User: The target is the bacterial ribosomal RNA large subunit methyltransferase H: MKIKIISVGKAKNKHIIHMSNDYKNRIKHYTKLEEVVLKSGTNQFENEKILAHLKNDTGLVFALSEDGLSFGSNDFAKMISRVTDQISFIIGGPEGIGSEVKENCNQVIALSSMTFTHEMAQLFLLEQIYRAFTILQNKKYHK

The starting design is a 63-residue minibinder: DEYKESIIKFLKEILKKIEEKGILTKEEQEEFKKRLSDPNITEDELHEIMYEMKEKAQEKAQQ

Co-folded model of the target and the binder:
């Protein structure tokens, strides 16, 4: 199994970077993790770059957006456990992802509230992925 | 230990933003503040606090 995270722009907050790196290292014990960081720009430019990347994506594609379906940690873990090859997650820039991108995804999901920045959305996705693997392996991390 | 202090400061900033949105009860706010002020707090507990704050914010967004 391989997990791919496609995001727009680099994280700049040092706390987010530090915590994200910790989760990435933990996740790599369970699965392959690929990151694709696309350049930021206008919302149109960003959406076009995402779409171009998706044309060659072979996995199940999930877009992170606040208007998506909410999952609890157990349901998120169950969703990941059903995939054998690749899952791709898309995190848009500050203005989000457009409807054309969403139409080219298998699912639109919400893992964080509107209160958080897109940098924080990446951190929460990484934590949720790690938590999912601990659930699937019956580790003590998840309560 | 520098990492722990930096993470604690970051989580206090997040907690303040959540408080401003009225997401938490007064009791929940004080419990998070108490945990973040514990001098013996572990990195594992800091990660759990972050998760709990995210989950509560998401619960309000749903209902």
């Amino acid at each position: 199994m391989k997990i791919k995270i496609i995001s727009v722009g680099k994280a700049k907050n040092k706390h987010i970077i530090h915590m994200s790196n910790d989760y990435k290292n933990r996740i790599k014990h369970y699965t392959k993790l690929e990151e694709v960081v696309l350049k930021s720009g206008t919302n149109q430019f960003e959406n076009e770059k995402i779409l171009a990347h998706l044309k060659n994506d072979t996995g199940l594609v999930f877009a992170l957006s606040e208007d998506g379906l909410s999952f609890g940690s157990n349901d998120f873990a169950k969703m990941i456990s059903r995939v054998t090859d690749q899952i791709s997650f898309i995190i848009g820039g500050p203005e989000g992802i457009g409807s054309e991108v969403k139409e080219n995804c298998n699912q639109v999901i919400a893992l964080s509230s509107m209160t958080f920045t897109h940098e924080m959305a990446q951190l929460f996705l990484l934590e949720q992925i790690y938590r999912a693997f601990t659930i699937l392996q019956n580790k003590k991390y998840h309560k | 230990d520098e990492y722990k202090e930096s993470i604690i400061k970051f989580l206090k900033e997040i907690l303040k933003k959540i408080e401003e949105k009225g997401i938490l009860t007064k009791e929940e706010q004080e419990e998070f503040k108490k945990r973040l002020s514990d001098p013996n707090i572990t990195e594992d507990e800091l990660h759990e606090i972050m998760y709990e704050m995210k989950e509560k914010a998401q619960e309000k967004a749903q209902q």

Where does it sit?

Model: Binder helices 1 and 3 lie across target Met19, Tyr23, Phe116 and Phe124, a greasy patch bordered by polar residues. All structures and outcomes here are computed predictions about the interface, not measurements. Each candidate is compared with the reference, the best design so far. Mutated residues are the binder's, and the partners they touch are the target's.

User: What do D44S, E48A and E52N do together in helix 3?

Model: Asp44 grazes Arg26, Glu48 forms a salt bridge with Arg131, and Glu52 has no lasting partner. Predicted affinity is lower. None of the replacements holds a contact, and the missing salt bridge is a plausible cause.

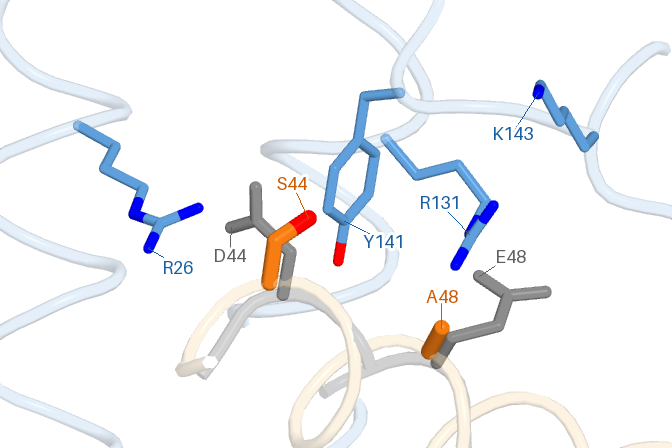
E48A and D44S near target Arg131 and Arg26, with old side chains gray, new ones orange and target residues blue. Dashes in these pictures mark polar contacts in a single prediction; the text follows the consensus of the predictions, so the two can differ.

User: What about H47F?

Model: His47, in helix 3, hydrogen-bonds to Asp22 and Tyr23 and rests against the latter. The mutation is predicted to destabilize the complex greatly, leaving no reliable placement. Phenylalanine keeps a ring but lacks the nitrogens those bonds probably need.

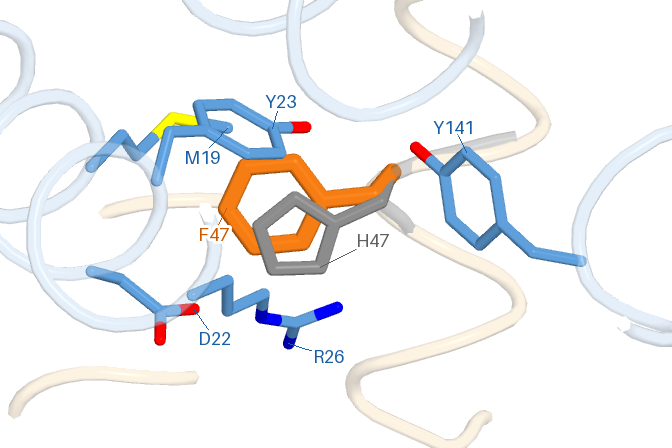
H47F overlaid on the reference pose, near target Asp22, Tyr23 and Arg26.

User: And Y3S with A57H?

Model: Tyr3 in helix 1 leans on His18, and Ala57 in helix 3 on Phe116. The predicted loss is large and the pose uncertain. Serine may give up useful surface, or histidine may crowd its neighbors.

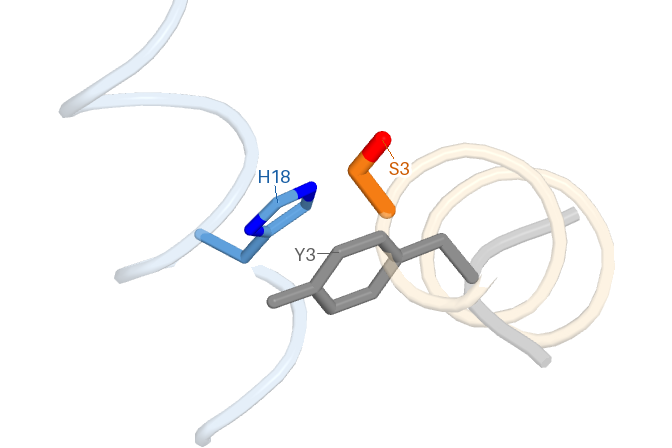
Y3S beside target His18.

User: How do I18L, H47V and K54Y fare?

Model: Ile18 in helix 1 touches Phe116, His47 bonds to Asp22 and Tyr23, and Lys54 in helix 3 lies against Phe124. Predicted affinity falls, with no dependable pose. Valine cannot make histidine's bonds, though any of the mutations could contribute.

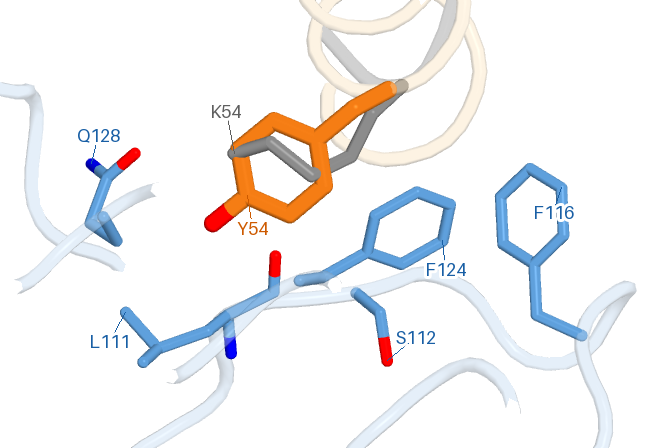
K54Y overlaid on the reference pose, near target Phe116, Phe124 and Gln128.

User: What happens with S6W and A61R?

Model: Ser6 in helix 1 hydrogen-bonds to His15, while Ala61 in helix 3 brushes Ser113. Predicted affinity is much lower, and the binder's position is unresolved. Both replacements are far bulkier and may not fit.

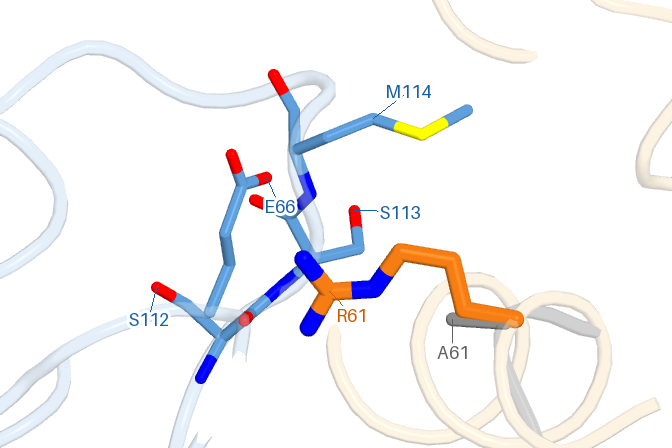
A61R overlaid on the reference pose, near target Glu66 and Ser113.

User: Suppose H47F comes with Y51H?

Model: Alongside His47's bonds to Asp22 and Tyr23, Tyr51 in helix 3 bonds to Ser73 and lies against Glu127 and Arg131. This is a predicted loss, without a trustworthy pose. It is milder than with H47F alone, for reasons the contacts do not reveal.

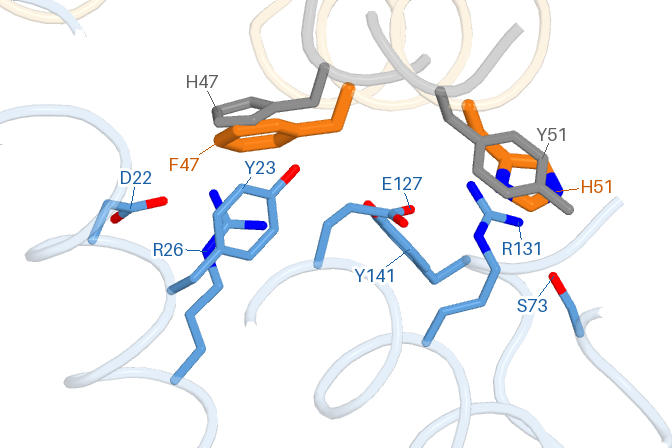
H47F and Y51H near target Tyr23, Ser73, Glu127 and Arg131.

User: How about E48L and E52D?

Model: Glu48 pairs with Arg131, and Glu52 is free of the target. The pair is predicted to destabilize the complex sharply, and no clear pose emerges. Leucine cannot form the salt bridge, and aspartate may weaken the helix.

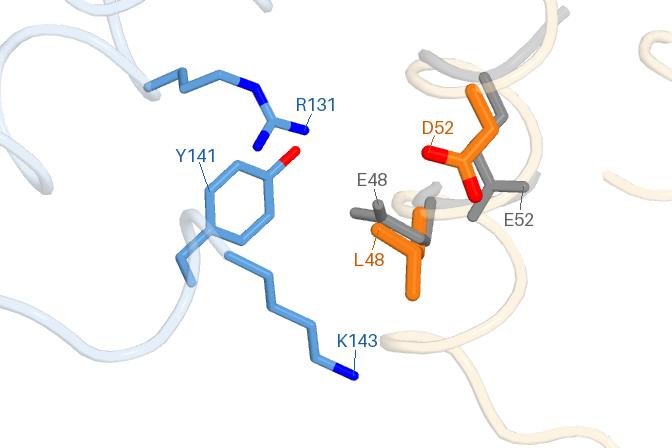
E48L and E52D near target Arg131 and Lys143.

User: What comes of K17V with D44E?

Model: Lys17 in helix 1 has no stable partner, and Asp44 only skims Arg26. The result is a predicted gain, so this candidate becomes the reference. Val17 grazes Thr115, while Glu44 holds no contact. Elsewhere, binder Ile23 meets Thr115, binder Glu45 pairs with Lys143, and binder His47 bonds to Arg26. The benefit may be indirect and cannot be assigned to either mutation.

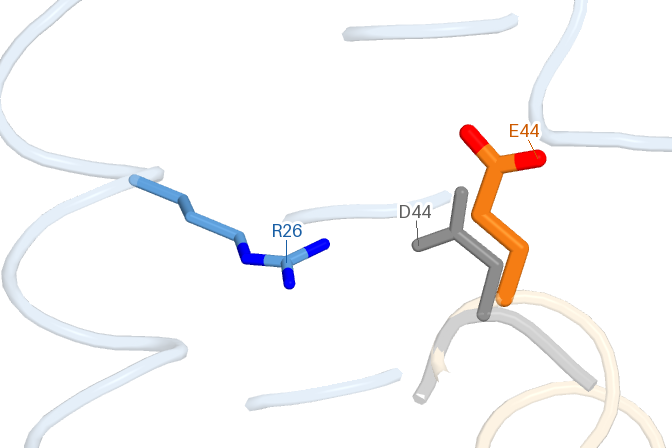
D44E beside target Arg26.

User: What if E13Q, E48A and Y51W are added?

Model: Glu13 in helix 1 brushes Asn13 and His15. Glu48 pairs with Arg131 and touches Lys143, and Tyr51 bonds to Ser73. Predicted affinity drops steeply, leaving the pose in doubt. Losing both the acid and the tyrosine hydroxyl may undo this polar cluster.

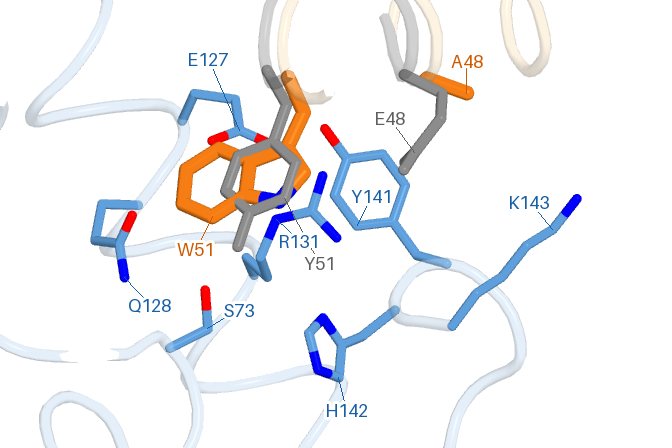
Y51W and E48A near target Ser73, Glu127 and Arg131.

User: Does H47F behave differently on this reference?

Model: Here His47 bonds to Tyr23 and Arg26. The predicted loss is again large, with no credible placement, which suggests that a nonpolar ring cannot replace those bonds.

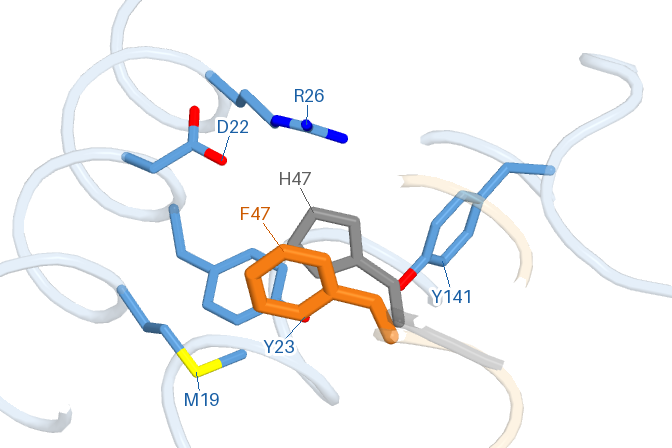
H47F overlaid on the reference pose, near target Tyr23 and Arg26.

User: And H47F together with Q58H?

Model: His47 has those same partners, while Gln58 in helix 3 bonds to the Ala110 backbone and touches Leu111. Predicted affinity is far lower and the pose unreliable. H47F alone does similar damage, so this says little about Q58H.

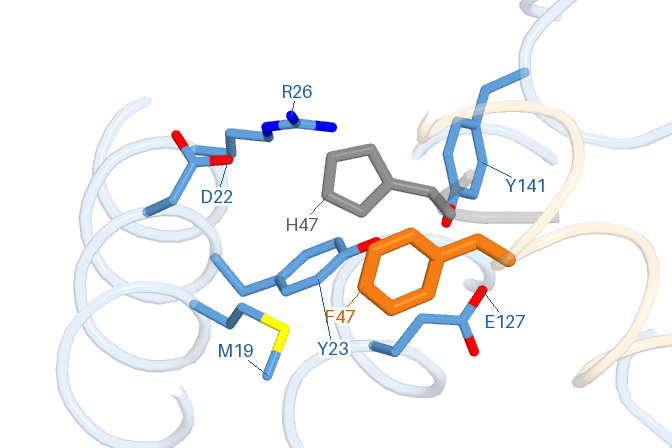
H47F among target Asp22, Tyr23 and Arg26.

User: What does E48D do?

Model: Glu48 reaches Arg131 and Lys143. Shortening it is predicted to destabilize the complex severely, with no settled pose. Aspartate keeps the charge, so reach or helix preference probably matters too.

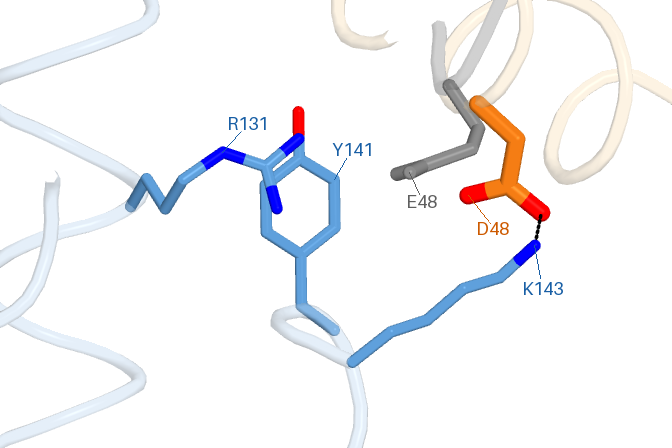
E48D near target Arg131 and Lys143.

User: How about F10A, E31Y and E43K?

Model: Phe10 in helix 1 touches His15, Ile16, Met19 and Leu123. Glu31 in helix 2 has no partner, and Glu43 in helix 3 sits near the like-charged Asp22. Together the mutations are predicted to stabilize the complex, and all carry forward.

Ala10 keeps His15 and Ile16, while Tyr31 and Lys43 make no lasting contact. Binder Ser6 gains His18 and binder Leu11 gains Met19, although the new Ile23 and Glu45 contacts go, as does binder Tyr3's touch on Met19. Relieved repulsion or a reseated helix 1 could explain it, but neither is isolated.

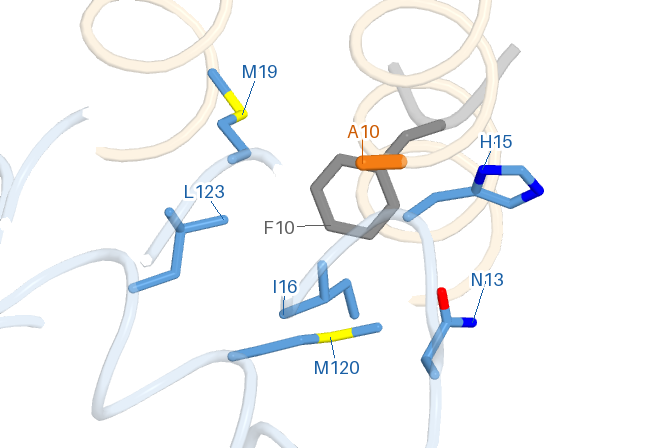
F10A near target His15, Ile16, Met19 and Leu123.

User: What about S6G, M50Q and A57M?

Model: Ser6 bonds to His15 and His18, and Ala57 now touches Met114. Met50 in helix 3 nestles among Met19, Tyr23, Leu123, Phe124 and Glu127. A large predicted loss follows, with the placement unclear. Polar glutamine may suit that greasy pocket poorly, though glycine also removes Ser6's hydroxyl.

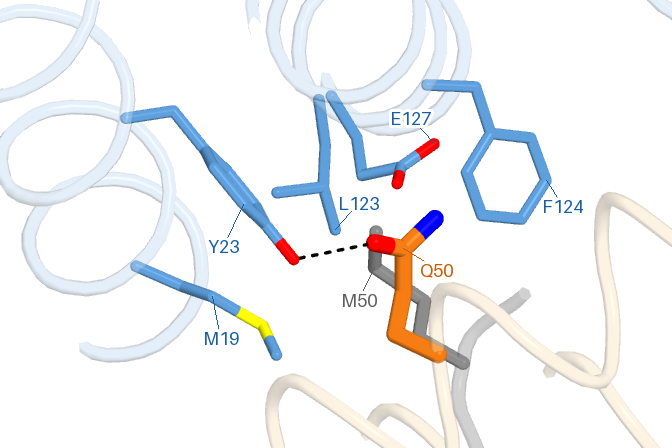
M50Q among target Met19, Tyr23, Leu123 and Phe124.

User: And S6M alone?

Model: Ser6 hydrogen-bonds to His15 and His18. Predicted affinity is lower. Met6 lies against Lys14 and both histidines without bonding to them. Despite new contacts elsewhere, including a salt bridge from binder Lys54 to Glu127, a small hydroxyl seems to suit this spot better.

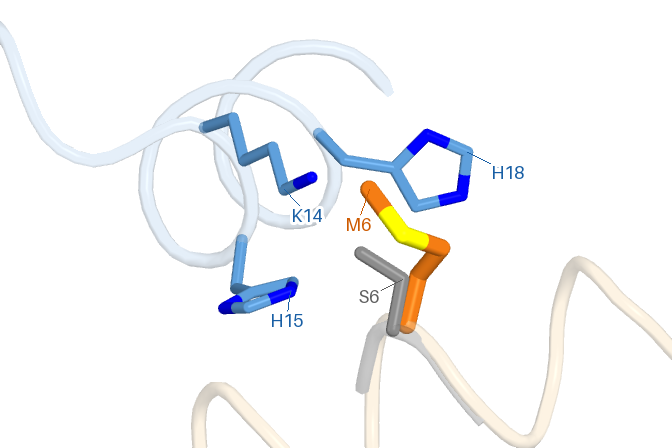
S6M near target Lys14, His15 and His18.

User: What do I18L and M50R do?

Model: Ile18 rests on Phe116, and Met50 fills the pocket by Leu123 and Phe124. They are predicted to destabilize the complex strongly, and the pose is indeterminate. Burying arginine's charge is the likelier problem, though I18L is never tested alone.

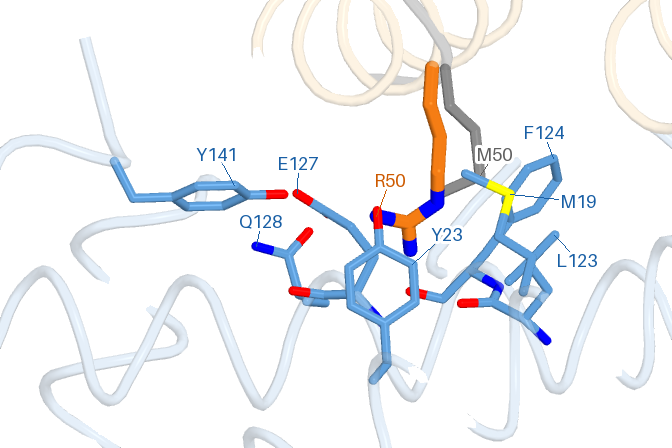
M50R overlaid on the reference pose, near target Tyr23, Leu123 and Phe124.

User: What about Q58H by itself?

Model: In this reference, Gln58 hydrogen-bonds to Ser70. The predicted gain is large, making this the new reference. His58 keeps that bond and also lies against Ala110, Leu111 and Ser112. Binder Ile14 gains Phe116 and binder Lys54 gains Ser112, while binder Ile23 leaves Met114. The ring probably adds a snug fit against the loop while remaining polar.

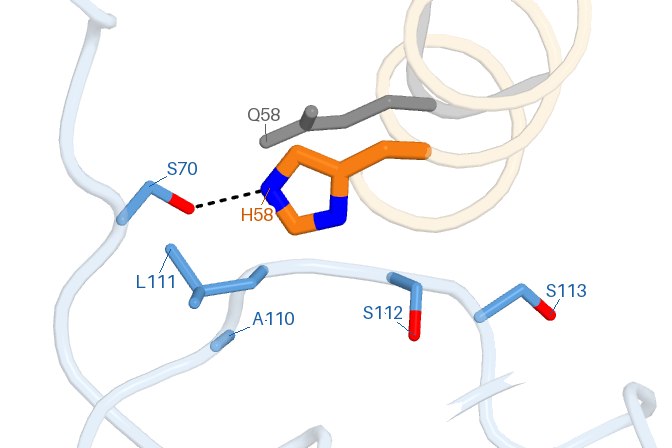
Q58H near target Ser70, Ala110, Leu111 and Ser112.

User: How does K54R fare?

Model: Lys54 lies along Ser112 and Phe124 and bonds to Gln128. Arginine brings a predicted loss. It still touches Phe124 and Gln128, bonds to Ser73 and pairs with Glu127, but the binder shifts. Despite other new polar contacts, binder Ile14 loses Phe116, and binder His47 and Tyr51 lose their bonds to Arg26 and Ser73. The larger head group seems to displace better interactions.

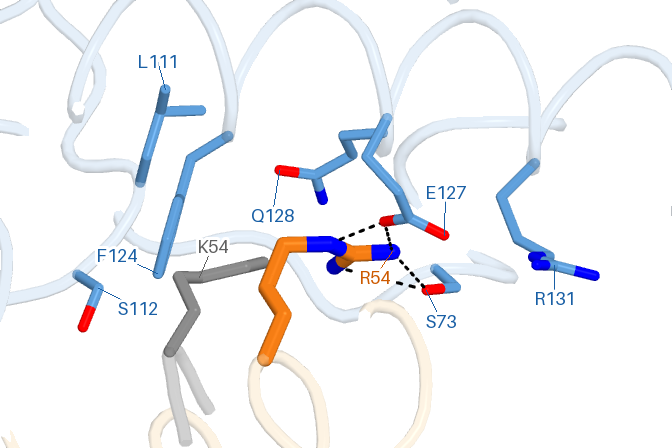
K54R near target Ser73, Phe124, Glu127 and Gln128.

User: And L11N, I23R and E48L?

Model: Leu11 in helix 1 rests on Met19, Ile23 in a loop skims Thr115 and Phe116, and Glu48 pairs with Arg131. Predicted affinity goes down. Asn11 only grazes Met19, Arg23 only grazes Thr115, and Leu48 has no partner. The lost salt bridge and thinner hydrophobic contact may both contribute.

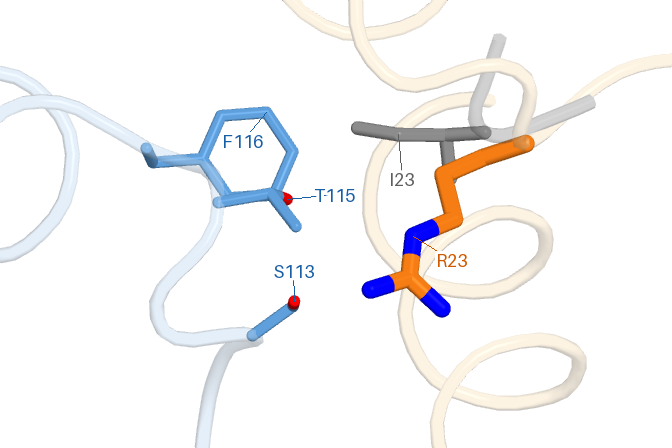
I23R near target Thr115 and Phe116.

User: Which design is best overall?

Model: The one carrying F10A, K17V, E31Y, E43K, D44E and Q58H, whose interface is confidently modelled and whose predicted affinity is far higher than at the start: DEYKESIIKALKEILKVIEEKGILTKEEQEYFKKRLSDPNITKEELHEIMYEMKEKAHEKAQQ

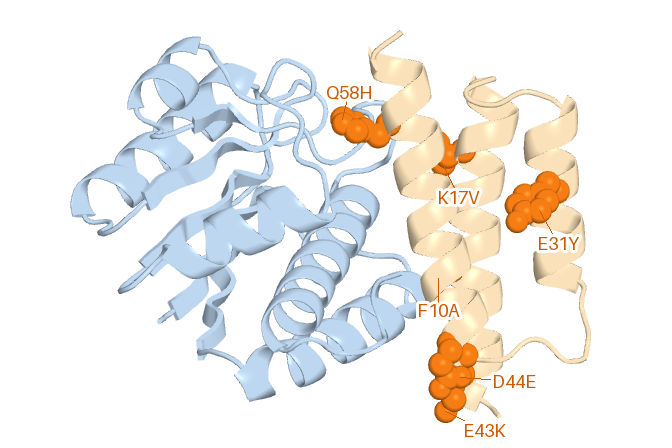
The final complex, with the target pale blue, the binder pale orange and side chains that differ from the start as orange spheres.

User: So what does this target want from a binder?

Model: The predictions favor a hydrophobic center. Binder Met50 fills the pocket by target Leu123 and Phe124, binder Ile7 and Leu11 cover target Met19, and binder Ile14, Val17 and Ile18 cover target Phe116. Alanine is enough at binder position 10 in this design.

Around that center, they favor polar side chains of the right size. Single mutations support serine at 6 for target His15 and His18, histidine at 47 for target Tyr23 and Arg26, glutamate at 48 for target Arg131, lysine at 54 for target Gln128, and histidine at 58 for target Ser70 and the Ala110 loop. Binder Tyr51 adds a bond to target Ser73.

They disfavor replacing those polar groups with greasy ones, and even the conservative swaps E48D and K54R. Less certainly, since the evidence comes from combined mutations, they disfavor polar or charged residues at 50 and extra bulk at 57.